Client: The site on my target, an IclR family transcriptional regulator, features a tryptophan on a loop, and my starting minibinder rests against it.

The target sequence is: MTNEKARKPELKVASGDGVPVKPEKDRKFVEALSRGLDVLRAFSQGSVILGNQDIARLTGLPKPTVSRMTYTLTKLGYLSYNPVLEKYQLSSGVLALGYAYVSNLKVRQLAKPYMDEFARQTNMSVGLTCRDRLHMIYVENRLPPEASLLRMDIGLKLPMATTAAGRAYYCAVTDSARKLLDDAMSEKYGPEVWPEKKAGLERAMEDFQQHGFCLSLGEWDRNINTAGVPVRLQDGTIMALTCAAPSYLVSAEKLRESIAHQLAILASDIESLGV

The binder starts as: MSELRKFIEELKGNPKAIKIIESLSDDELEAMLIELNELMFELGDEDSSDGFQYHLIYNYVQYVLEEREERRERQ

The predicted pose of the binder on its target:
């Protein structure tokens, strides 16, 4: 088999949440691998069981291409097939990969008691997220003792552009990485939507430069005020620490003037633990 | 919009959502899971806070059903 299958025309993958390498300009890019991973990612969009037609719609891939991908992923143990429903679901191979990642996140265990104390003191939920393409994924969430909010489970996704978690990550990366994120988000949102999202990120950059934290004040969920601060791990990984509450409980002013500063201190304390 | 969908919409961001979910029968909770899965599929916008809220409700409904089943098995 030749490696020339990695080269493709300008046709873009339908997945909107990645930072794609444009295939026609990068001869190292393996298109078949990218398509297979896009098929797996289709199961992260809420539905547990999907057929080839569902996956084709979600990914924008041709149905014959999806069929070859689901066949391969099933043989490799990343999907399982239900012959009665004629549909697929994620299989334990995916769990094994996820566990390998999570088991190396010492920051979760070390940060937990500090996150718990912050939640108790501020009456806000406190979360830790990692970047996945143009989203942030929860790896830990601690609720205050008297919380009425539902628990945010590990694996829940937040968009980068409009959430405090995503903004904190965006502010913490290098200029070159940020340009790649800008290009990918411009592609994802298009010229009608991207300028507004970019303006929000620019405001977050100003807040971060001036105060060391980012805000999202009803800008993703109208009823939620959130602050975010990056946490840098020893291996160079950038995570985002956040706190969130309904706006009727914690005003934008209280968050900006007091709680977000406390969150920045918490992030520094967590980093000092040698994470 | 169906009555079940209207009920789900009232749970989004609701401070009483936990108590309300815990008050529902197993049949009602199972119907909610089916409807939530359909809502998340139809929405198709993974950046939407609505999708995030549906996922939170879905996970808690599952938790309640599992806790009830576990308790029944111990007895």
């Amino acid at each position: 088999m030749t490696n020339e299958k990695a080269r493709k025309p300008e046709l873009k993958v339908a997945s909107g949440d990645g930072v794609p390498v444009k295939p026609e300009k990068d001869r190292k890019f393996v298109e078949a691998l990218s398509r297979g991973l896009d098929v797996l990612r289709a199961f992260s969009q809420g539905s547990v069981i999907l057929g080839n037609q569902d996956i084709a719609r979600l990914t924008g891939l041709p149905k014959p291409t999806v069929s070859r991908m689901t066949y391969t992923l099933t043989k490799l143990g990343y999907l399982s097939y239900n012959p009665v429903l004629e549909k697929y679901q994620l299989s334990s191979g995916v769990l094994a990969l996820g566990y390998a990642y999570v088991s190396n996140l010492k920051v979760r265990q070390l940060a937990k008691p500090y996150m718990d104390e912050f939640a108790r003191q501020t009456n806000m939920s406190v979360g830790l997220t990692c970047r996945d393409r143009l989203h942030m994924i929860y790896v830990e969430n601690r609720l205050p003792p008297e919380a009425s909010l539902l628990r945010m489970d590990i694996g829940l996704k937040l968009p980068m552009a409009t959430t405090a978690a995503g903004r904190a990550y965006y502010c913490a990366v290098t200029d070159s990485a940020r340009k790649l994120l800008d290009d990918a988000m411009s592609e994802k949102y298009g010229p009608e939507v991207w300028p507004e999202k970019k303006a929000g990120l620019e405001r977050a950059m100003e807040d971060f430069q001036q105060h060391g934290f980012c805000l999202s004040l009803g800008e993703w969920d109208r009823n939620i005020n959130t602050a975010g601060v990056p946490v840098r791990l020893q291996d160079g990984t950038i995570m985002a620490l956040t706190c969130a509450a309904p706006s009727y409980l914690v005003s934008a002013e209280k968050l900006r003037e007091s709680i977000a500063h406390q969150l920045a201190i918490l992030a520094s304390d967590i980093e000092s633990l040698g994470v | 919009m169906s009555e079940l969908r209207k009920f789900i919409e009232e749970l989004k961001g609701n401070p009483k959502a936990i108590k309300i979910i815990e008050s529902l029968s197993d049949d009602e909770l199972e119907a909610m899971l089916i409807e939530l899965n359909e809502l998340m599929f139809e929405l198709g916008d993974e950046d939407s806070s609505d999708g995030f809220q549906y996922h939170l409700i879905y996970n808690y409904v599952q938790y309640v059903l599992e806790e009830r089943e576990e308790r029944r098995e111990r007895q």

Consultant: That tryptophan is the target's W220. Nothing here is measured in a lab: structures and outcomes alike come from computed predictions. Each round is compared with the incumbent, the best design so far.

Client: Take M to L at position 40 and Y to L at position 60. These helical binder residues touch the target's G46 and L150, respectively. Is binding tightened or loosened?

Consultant: Seemingly neither, in the prediction, so the start remains the incumbent. The binder shifts, and the new leucines only graze the target's G46 and L149. Neither original contact looks essential.

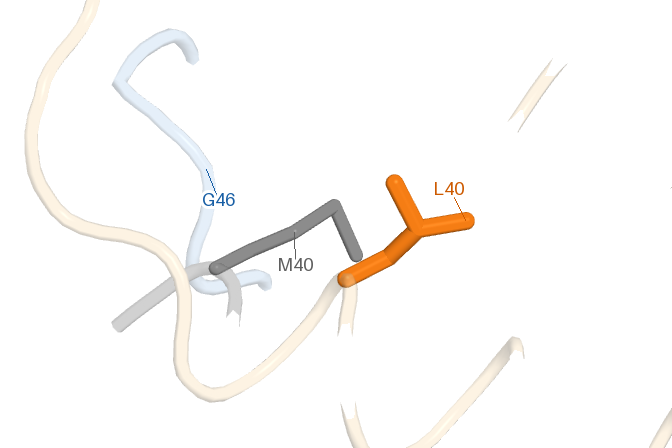
M to L at position 40 beside target G46, with the old side chain gray, the new one orange and target residues blue. Here and below, any dashes link polar atoms that lie close in one sampled model; the discussion ignores those that don't recur across predictions.

Client: Next, in the binder's fourth helix, S to K at position 49 and L to K at position 56. S49 hydrogen-bonds to the backbone of target W220, while L56 lies against target L150, M152 and L156. True or false: this strengthens binding.

Consultant: False; predicted binding gets much weaker, and no reliable pose emerges. Long, charged lysines probably suit neither a close hydrogen bond nor a greasy patch, though either could be responsible.

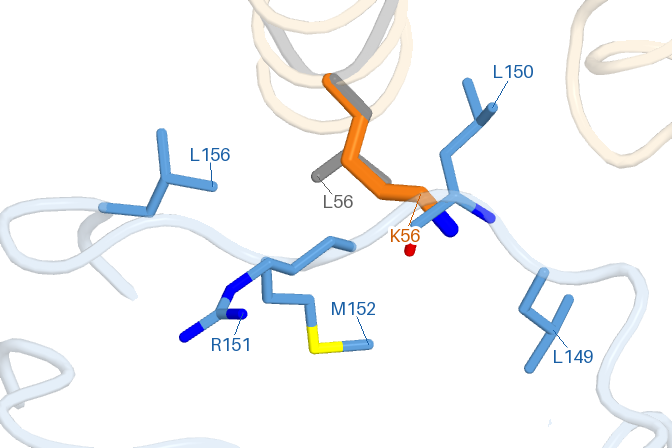
L to K at position 56, overlaid on the earlier pose, near target L150, M152 and L156.

Client: Consider P to A at position 15, where a binder loop brushes target S148 and Y248, with S to L at position 49, beside target W220 and D221. Is this variant a stronger binder than the incumbent?

Consultant: No, it is predicted weaker. A15 meets target Y248, and L49 keeps target D221 but loses W220. Leucine lacks serine's hydroxyl, so the missing hydrogen bond is a plausible cost.

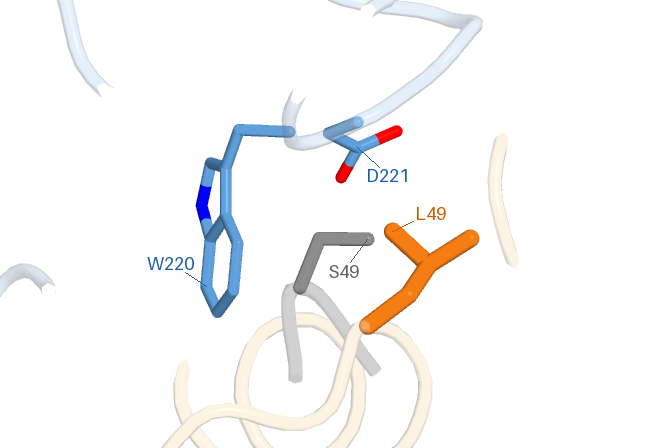
S to L at position 49, with target W220 and D221.

Client: Now two binder loop edits, N to S at position 14 and E to Y at position 46. N14 has no lasting contact; E46 touches target H135 and forms a salt bridge with K157. Would one expect poorer binding?

Consultant: Yes, weaker binding is predicted. S14 stays clear of the target. Y46 leans on target Q45 and K157, but a neutral ring cannot pair charges, which may explain the drop.

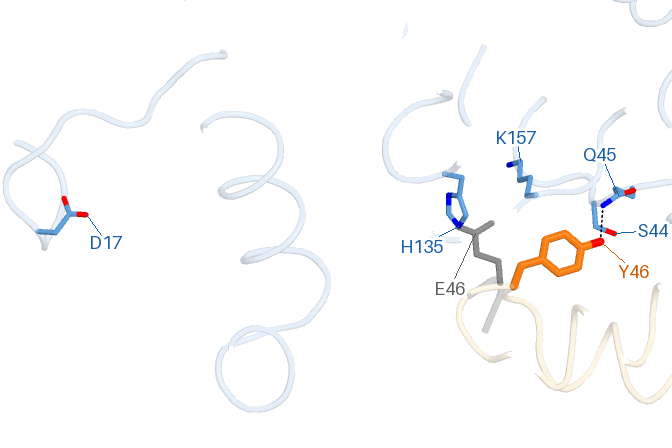
E to Y at position 46, with target Q45, H135 and K157.

Client: What about P to G at position 15, by target Y248, and F to E at position 52? The binder's F52, in the fourth helix, nestles among target Y138, M152, L156, L158 and W220. Is the binder likely to be stickier?

Consultant: No, it is expected to be less sticky. G15 loses touch, and E52 reaches only target K157 and W220. A carboxylate is probably a poor filling for this hydrophobic pocket.

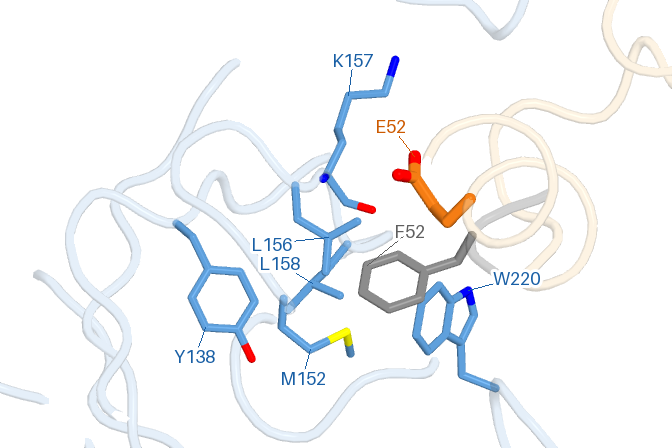
F to E at position 52, with target Y138, M152, L156, K157, L158 and W220.

Client: Then I to L at position 18 and H to R at position 55. I18, in the binder's second helix, touches target L150; H55, in the fourth, touches target L156. Tightened or loosened?

Consultant: Tightened, by the look of the prediction, and both edits enter the incumbent. L18 lies along target A147, S148 and L149, while R55 merely skims target G46. The binder's A17 also gains target L149, and its S49 a hydrogen bond to target D221. Better seating on the L149 loop may be the reason, but neither edit is tested alone.

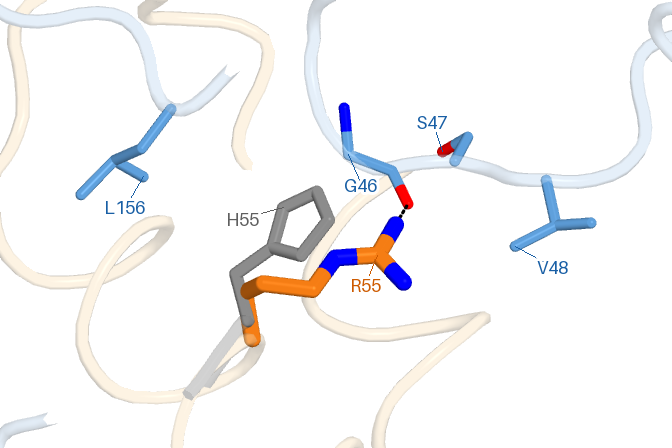
H to R at position 55, with target G46, S47, V48 and L156.

Client: From there, F to H at position 41 and F to M at position 52. F41, in the binder's third helix, meets target L50, D54 and R57; F52 now contacts target L150, M152, L156, W220 and I224. True or false: binding strengthens.

Consultant: False; modelled binding weakens. H41 makes only glancing contact, and M52 loses target L150 and I224. A flexible methionine may fill the pocket less fully than a ring.

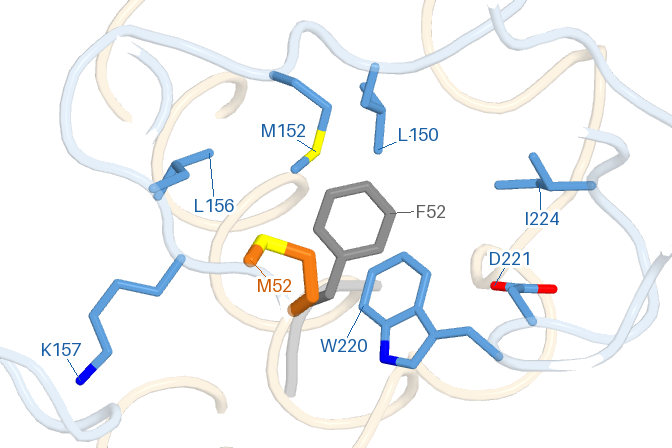
F to M at position 52, with target L150, M152, L156, W220 and I224.

Client: Suppose N to Y at position 14, which grazes target Y248, and L to F at position 56, which rests on target L149, L150 and R151. Is that stronger than the incumbent?

Consultant: No, far weaker by prediction. Y14 brushes target L149, F56 keeps only R151, and the binder's A17 and L18 lose some hold on that same loop. The added bulk may push it away.

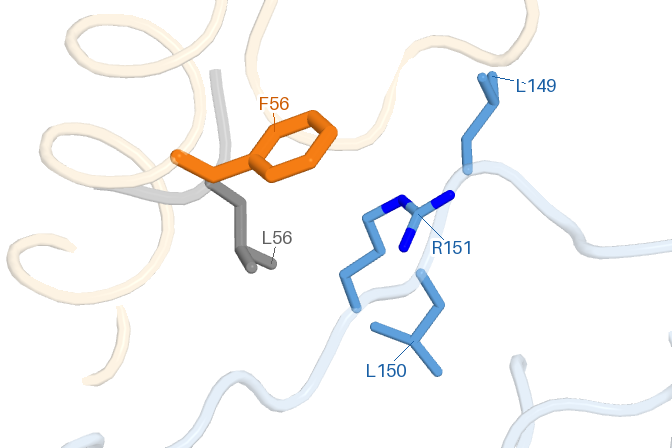
L to F at position 56, with target L149, L150 and R151.

Client: Next come D to K at position 47 and F to L at position 52, the pocket residue. The binder's loop residue D47 hydrogen-bonds to target H135 and Y189 and forms a salt bridge with K188. Should one expect poorer binding?

Consultant: Yes, much weaker binding is predicted, with no dependable pose. Lysine would bring positive charge toward target K188 while the pocket loses its ring, and both could hurt.

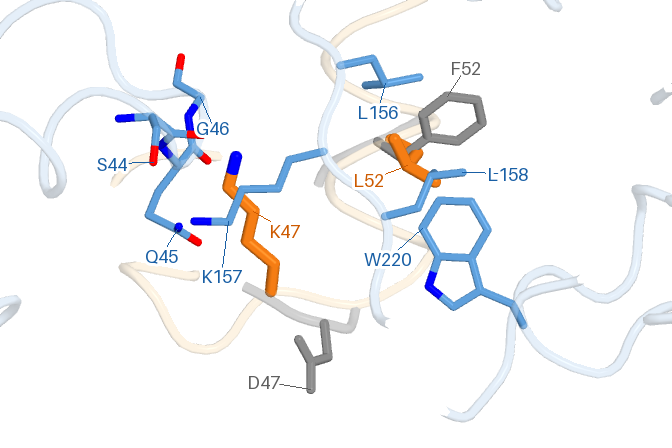
F to L at position 52 and D to K at position 47, overlaid on the earlier pose, near target L156, K157 and W220.

Client: How about I to F at position 21, in the second helix just brushing target L149, and S to M at position 49, which hydrogen-bonds to target W220 and D221? Likely stickier?

Consultant: No, likely far less sticky, as the prediction finds no convincing placement. Every replacement for the binder's S49 has been larger and has fared badly, suggesting a snug polar spot, although each comes with a second edit.

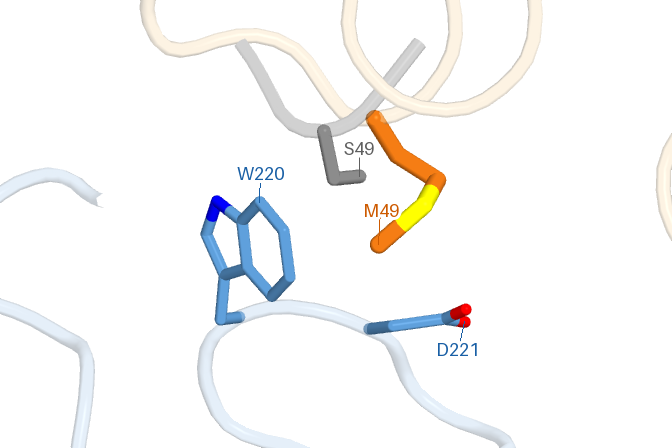
S to M at position 49, with target W220 and D221.

Client: Combine E to Y at position 46 with F to M at position 52. The binder's E46 touches target Q45, H135 and K157, and its F52 fills the pocket by W220. Does binding tighten or loosen?

Consultant: It loosens, as modelled. The pose moves, Y46 sits on target Q45 and G46 without a salt bridge, and M52 again misses target L150 and I224. Either loss could contribute.

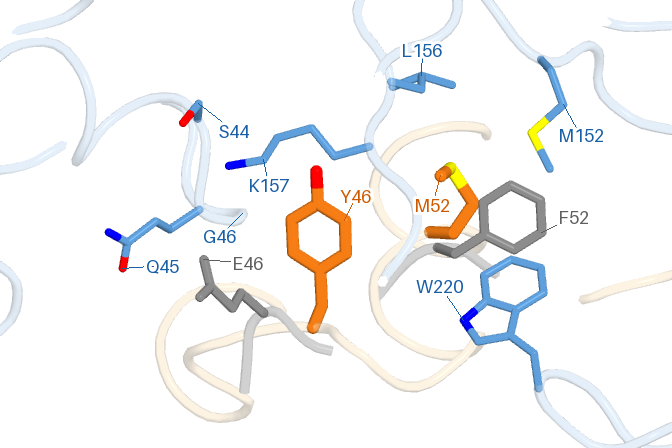
F to M at position 52 and E to Y at position 46, with target Q45, G46, M152, L156 and W220.

Client: Take L to E at position 18, which lines target A147 to L149, and E to Q at position 46, the partner of target K157. True or false: this strengthens binding.

Consultant: False; computed binding is weaker. The binder shifts, E18 moves to target L150, and Q46 has no stable partner. Adding charge beside leucines and removing it beside a lysine both seem unhelpful.

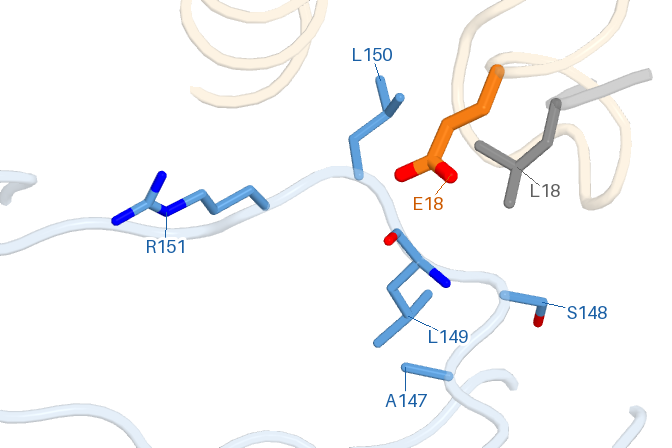
L to E at position 18, with target A147 through R151.

Client: And L to H at position 11, in the first helix, with R to F at position 55? The old residues only skim target L149 and G46, respectively. Is this a stronger binder?

Consultant: No, the prediction is weaker. H11 makes no steady contact, while F55 gains target Q45, V48 and L156. However, the pose shifts and the binder's A17 and L18 lose contacts on the target's L149 loop, so the new packing may come at that loop's expense.

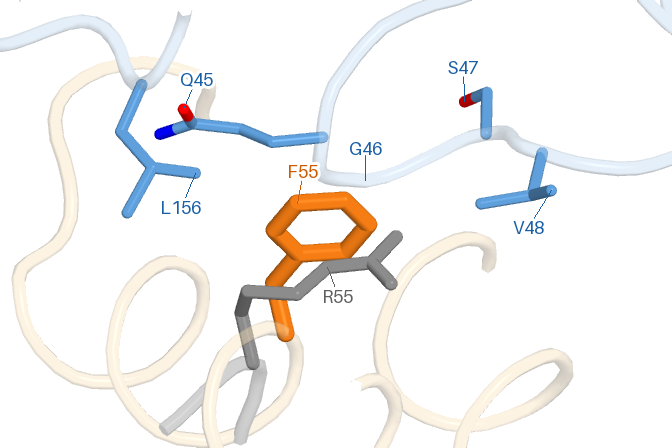
R to F at position 55, with target Q45, V48 and L156.

Client: Now E to R at position 46, the acid facing target K157, plus F to M at position 52, the ring against target W220. Would one anticipate a loss?

Consultant: Yes, a large loss is predicted. In a shifted pose, R46 scarcely reaches target Q45 and L58, and M52 retains target M152, L156 and W220. This differs from the Y46 and M52 variant only at position 46, so arginine accounts for the steeper fall, perhaps through repulsion from target K157 and K188.

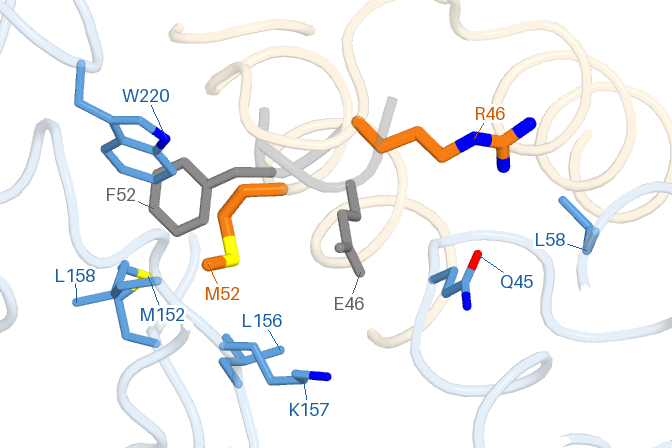
F to M at position 52 and E to R at position 46, with target Q45, L58, M152, K157 and W220.

Client: Consider D to L at position 47, which bonds to target H135, K188 and Y189, again with F to M at position 52 in the pocket. Is the binder likely to be stickier?

Consultant: No, it is predicted to be far less sticky, with no trustworthy pose. Other M52 variants still dock, so suspicion falls on putting a greasy leucine beside that polar cluster.

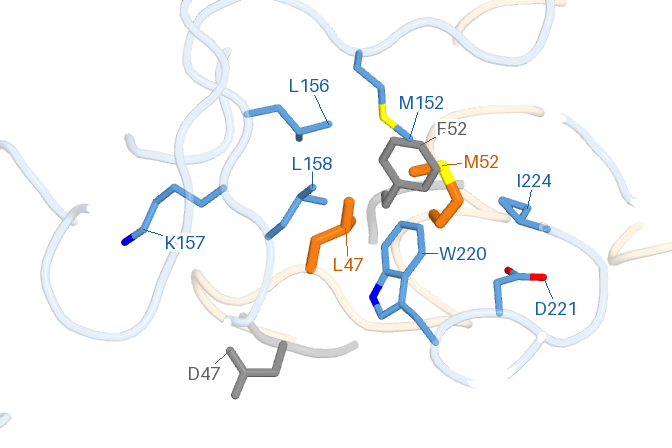
D to L at position 47 and F to M at position 52, with target M152, L156, W220 and I224.

Client: Then F to M at position 41, which touches target L50, D54 and R57, and D to Q at position 47, the partner of target H135, K188 and Y189. Tightened or loosened?

Consultant: Tightened, according to the prediction, and both edits join the incumbent. Yet neither new residue holds a steady contact, and the binder's E46 loses target H135 and K157. The contacts do not explain this gain. Evidently the aspartate is dispensable here, so the earlier lysine and leucine may have been actively unfavorable.

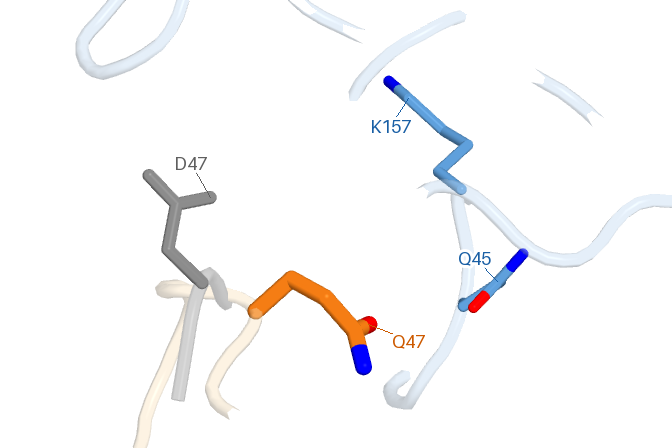
D to Q at position 47, with the old binder overlaid on the new pose, near target Q45 and K157.

Client: What of Q to D at position 47, currently without a partner, and L to N at position 56, which rests on target L149, L150 and R151? True or false: binding strengthens.

Consultant: True, predicted binding improves, and both edits are kept. D47 recovers its bonds to target H135, K188 and Y189, and the binder's E46 also pairs with K188. N56 hydrogen-bonds to the backbone of target L149 and R151. A compact amide may suit that loop's exposed backbone better than leucine, lysine or phenylalanine, though the two edits' shares cannot be separated.

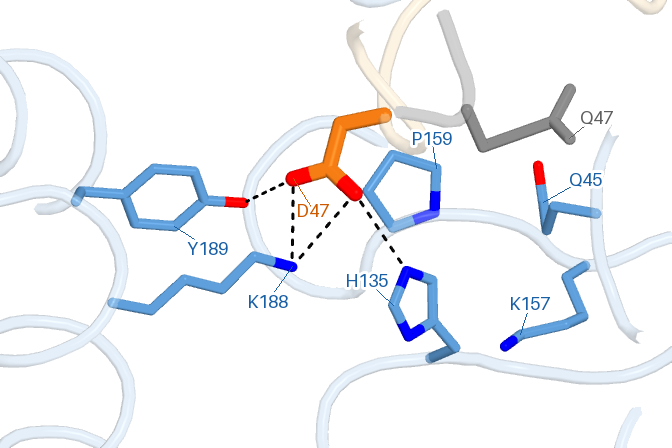
Q to D at position 47, with target H135, P159, K188 and Y189.

Client: Which design is best overall?

Consultant: This last one, predicted to bind far better than the start, with a confidently modelled interface. It carries I to L at position 18, F to M at position 41, H to R at position 55 and L to N at position 56.

Its sequence is: MSELRKFIEELKGNPKALKIIESLSDDELEAMLIELNELMMELGDEDSSDGFQYRNIYNYVQYVLEEREERRERQ

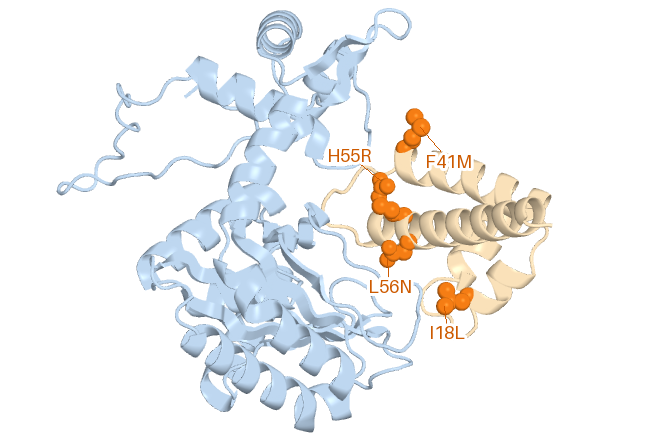
The final complex, with the target pale blue, the binder pale orange and side chains that differ from the start as orange spheres.

Client: So what does this target want from a binder?

Consultant: The predictions favor phenylalanine at binder position 52, in the pocket formed by target M152, L156, W220 and I224, and a small hydrogen-bonding serine at 49 against target W220 and D221. Along the target's loop from A147 to R151, they favor leucine at binder position 18 and asparagine at 56. Acids at binder positions 46 and 47 suit the target's H135 and K188, although glutamine at 47 is tolerated alongside M41.

They disfavor positive charge at binder positions 46 and 47, leucine at 47, larger residues at 49, lysine or phenylalanine at 56, glutamate at 18, and giving up the ring at 52. Because the edits come in pairs, most of these preferences remain inferences.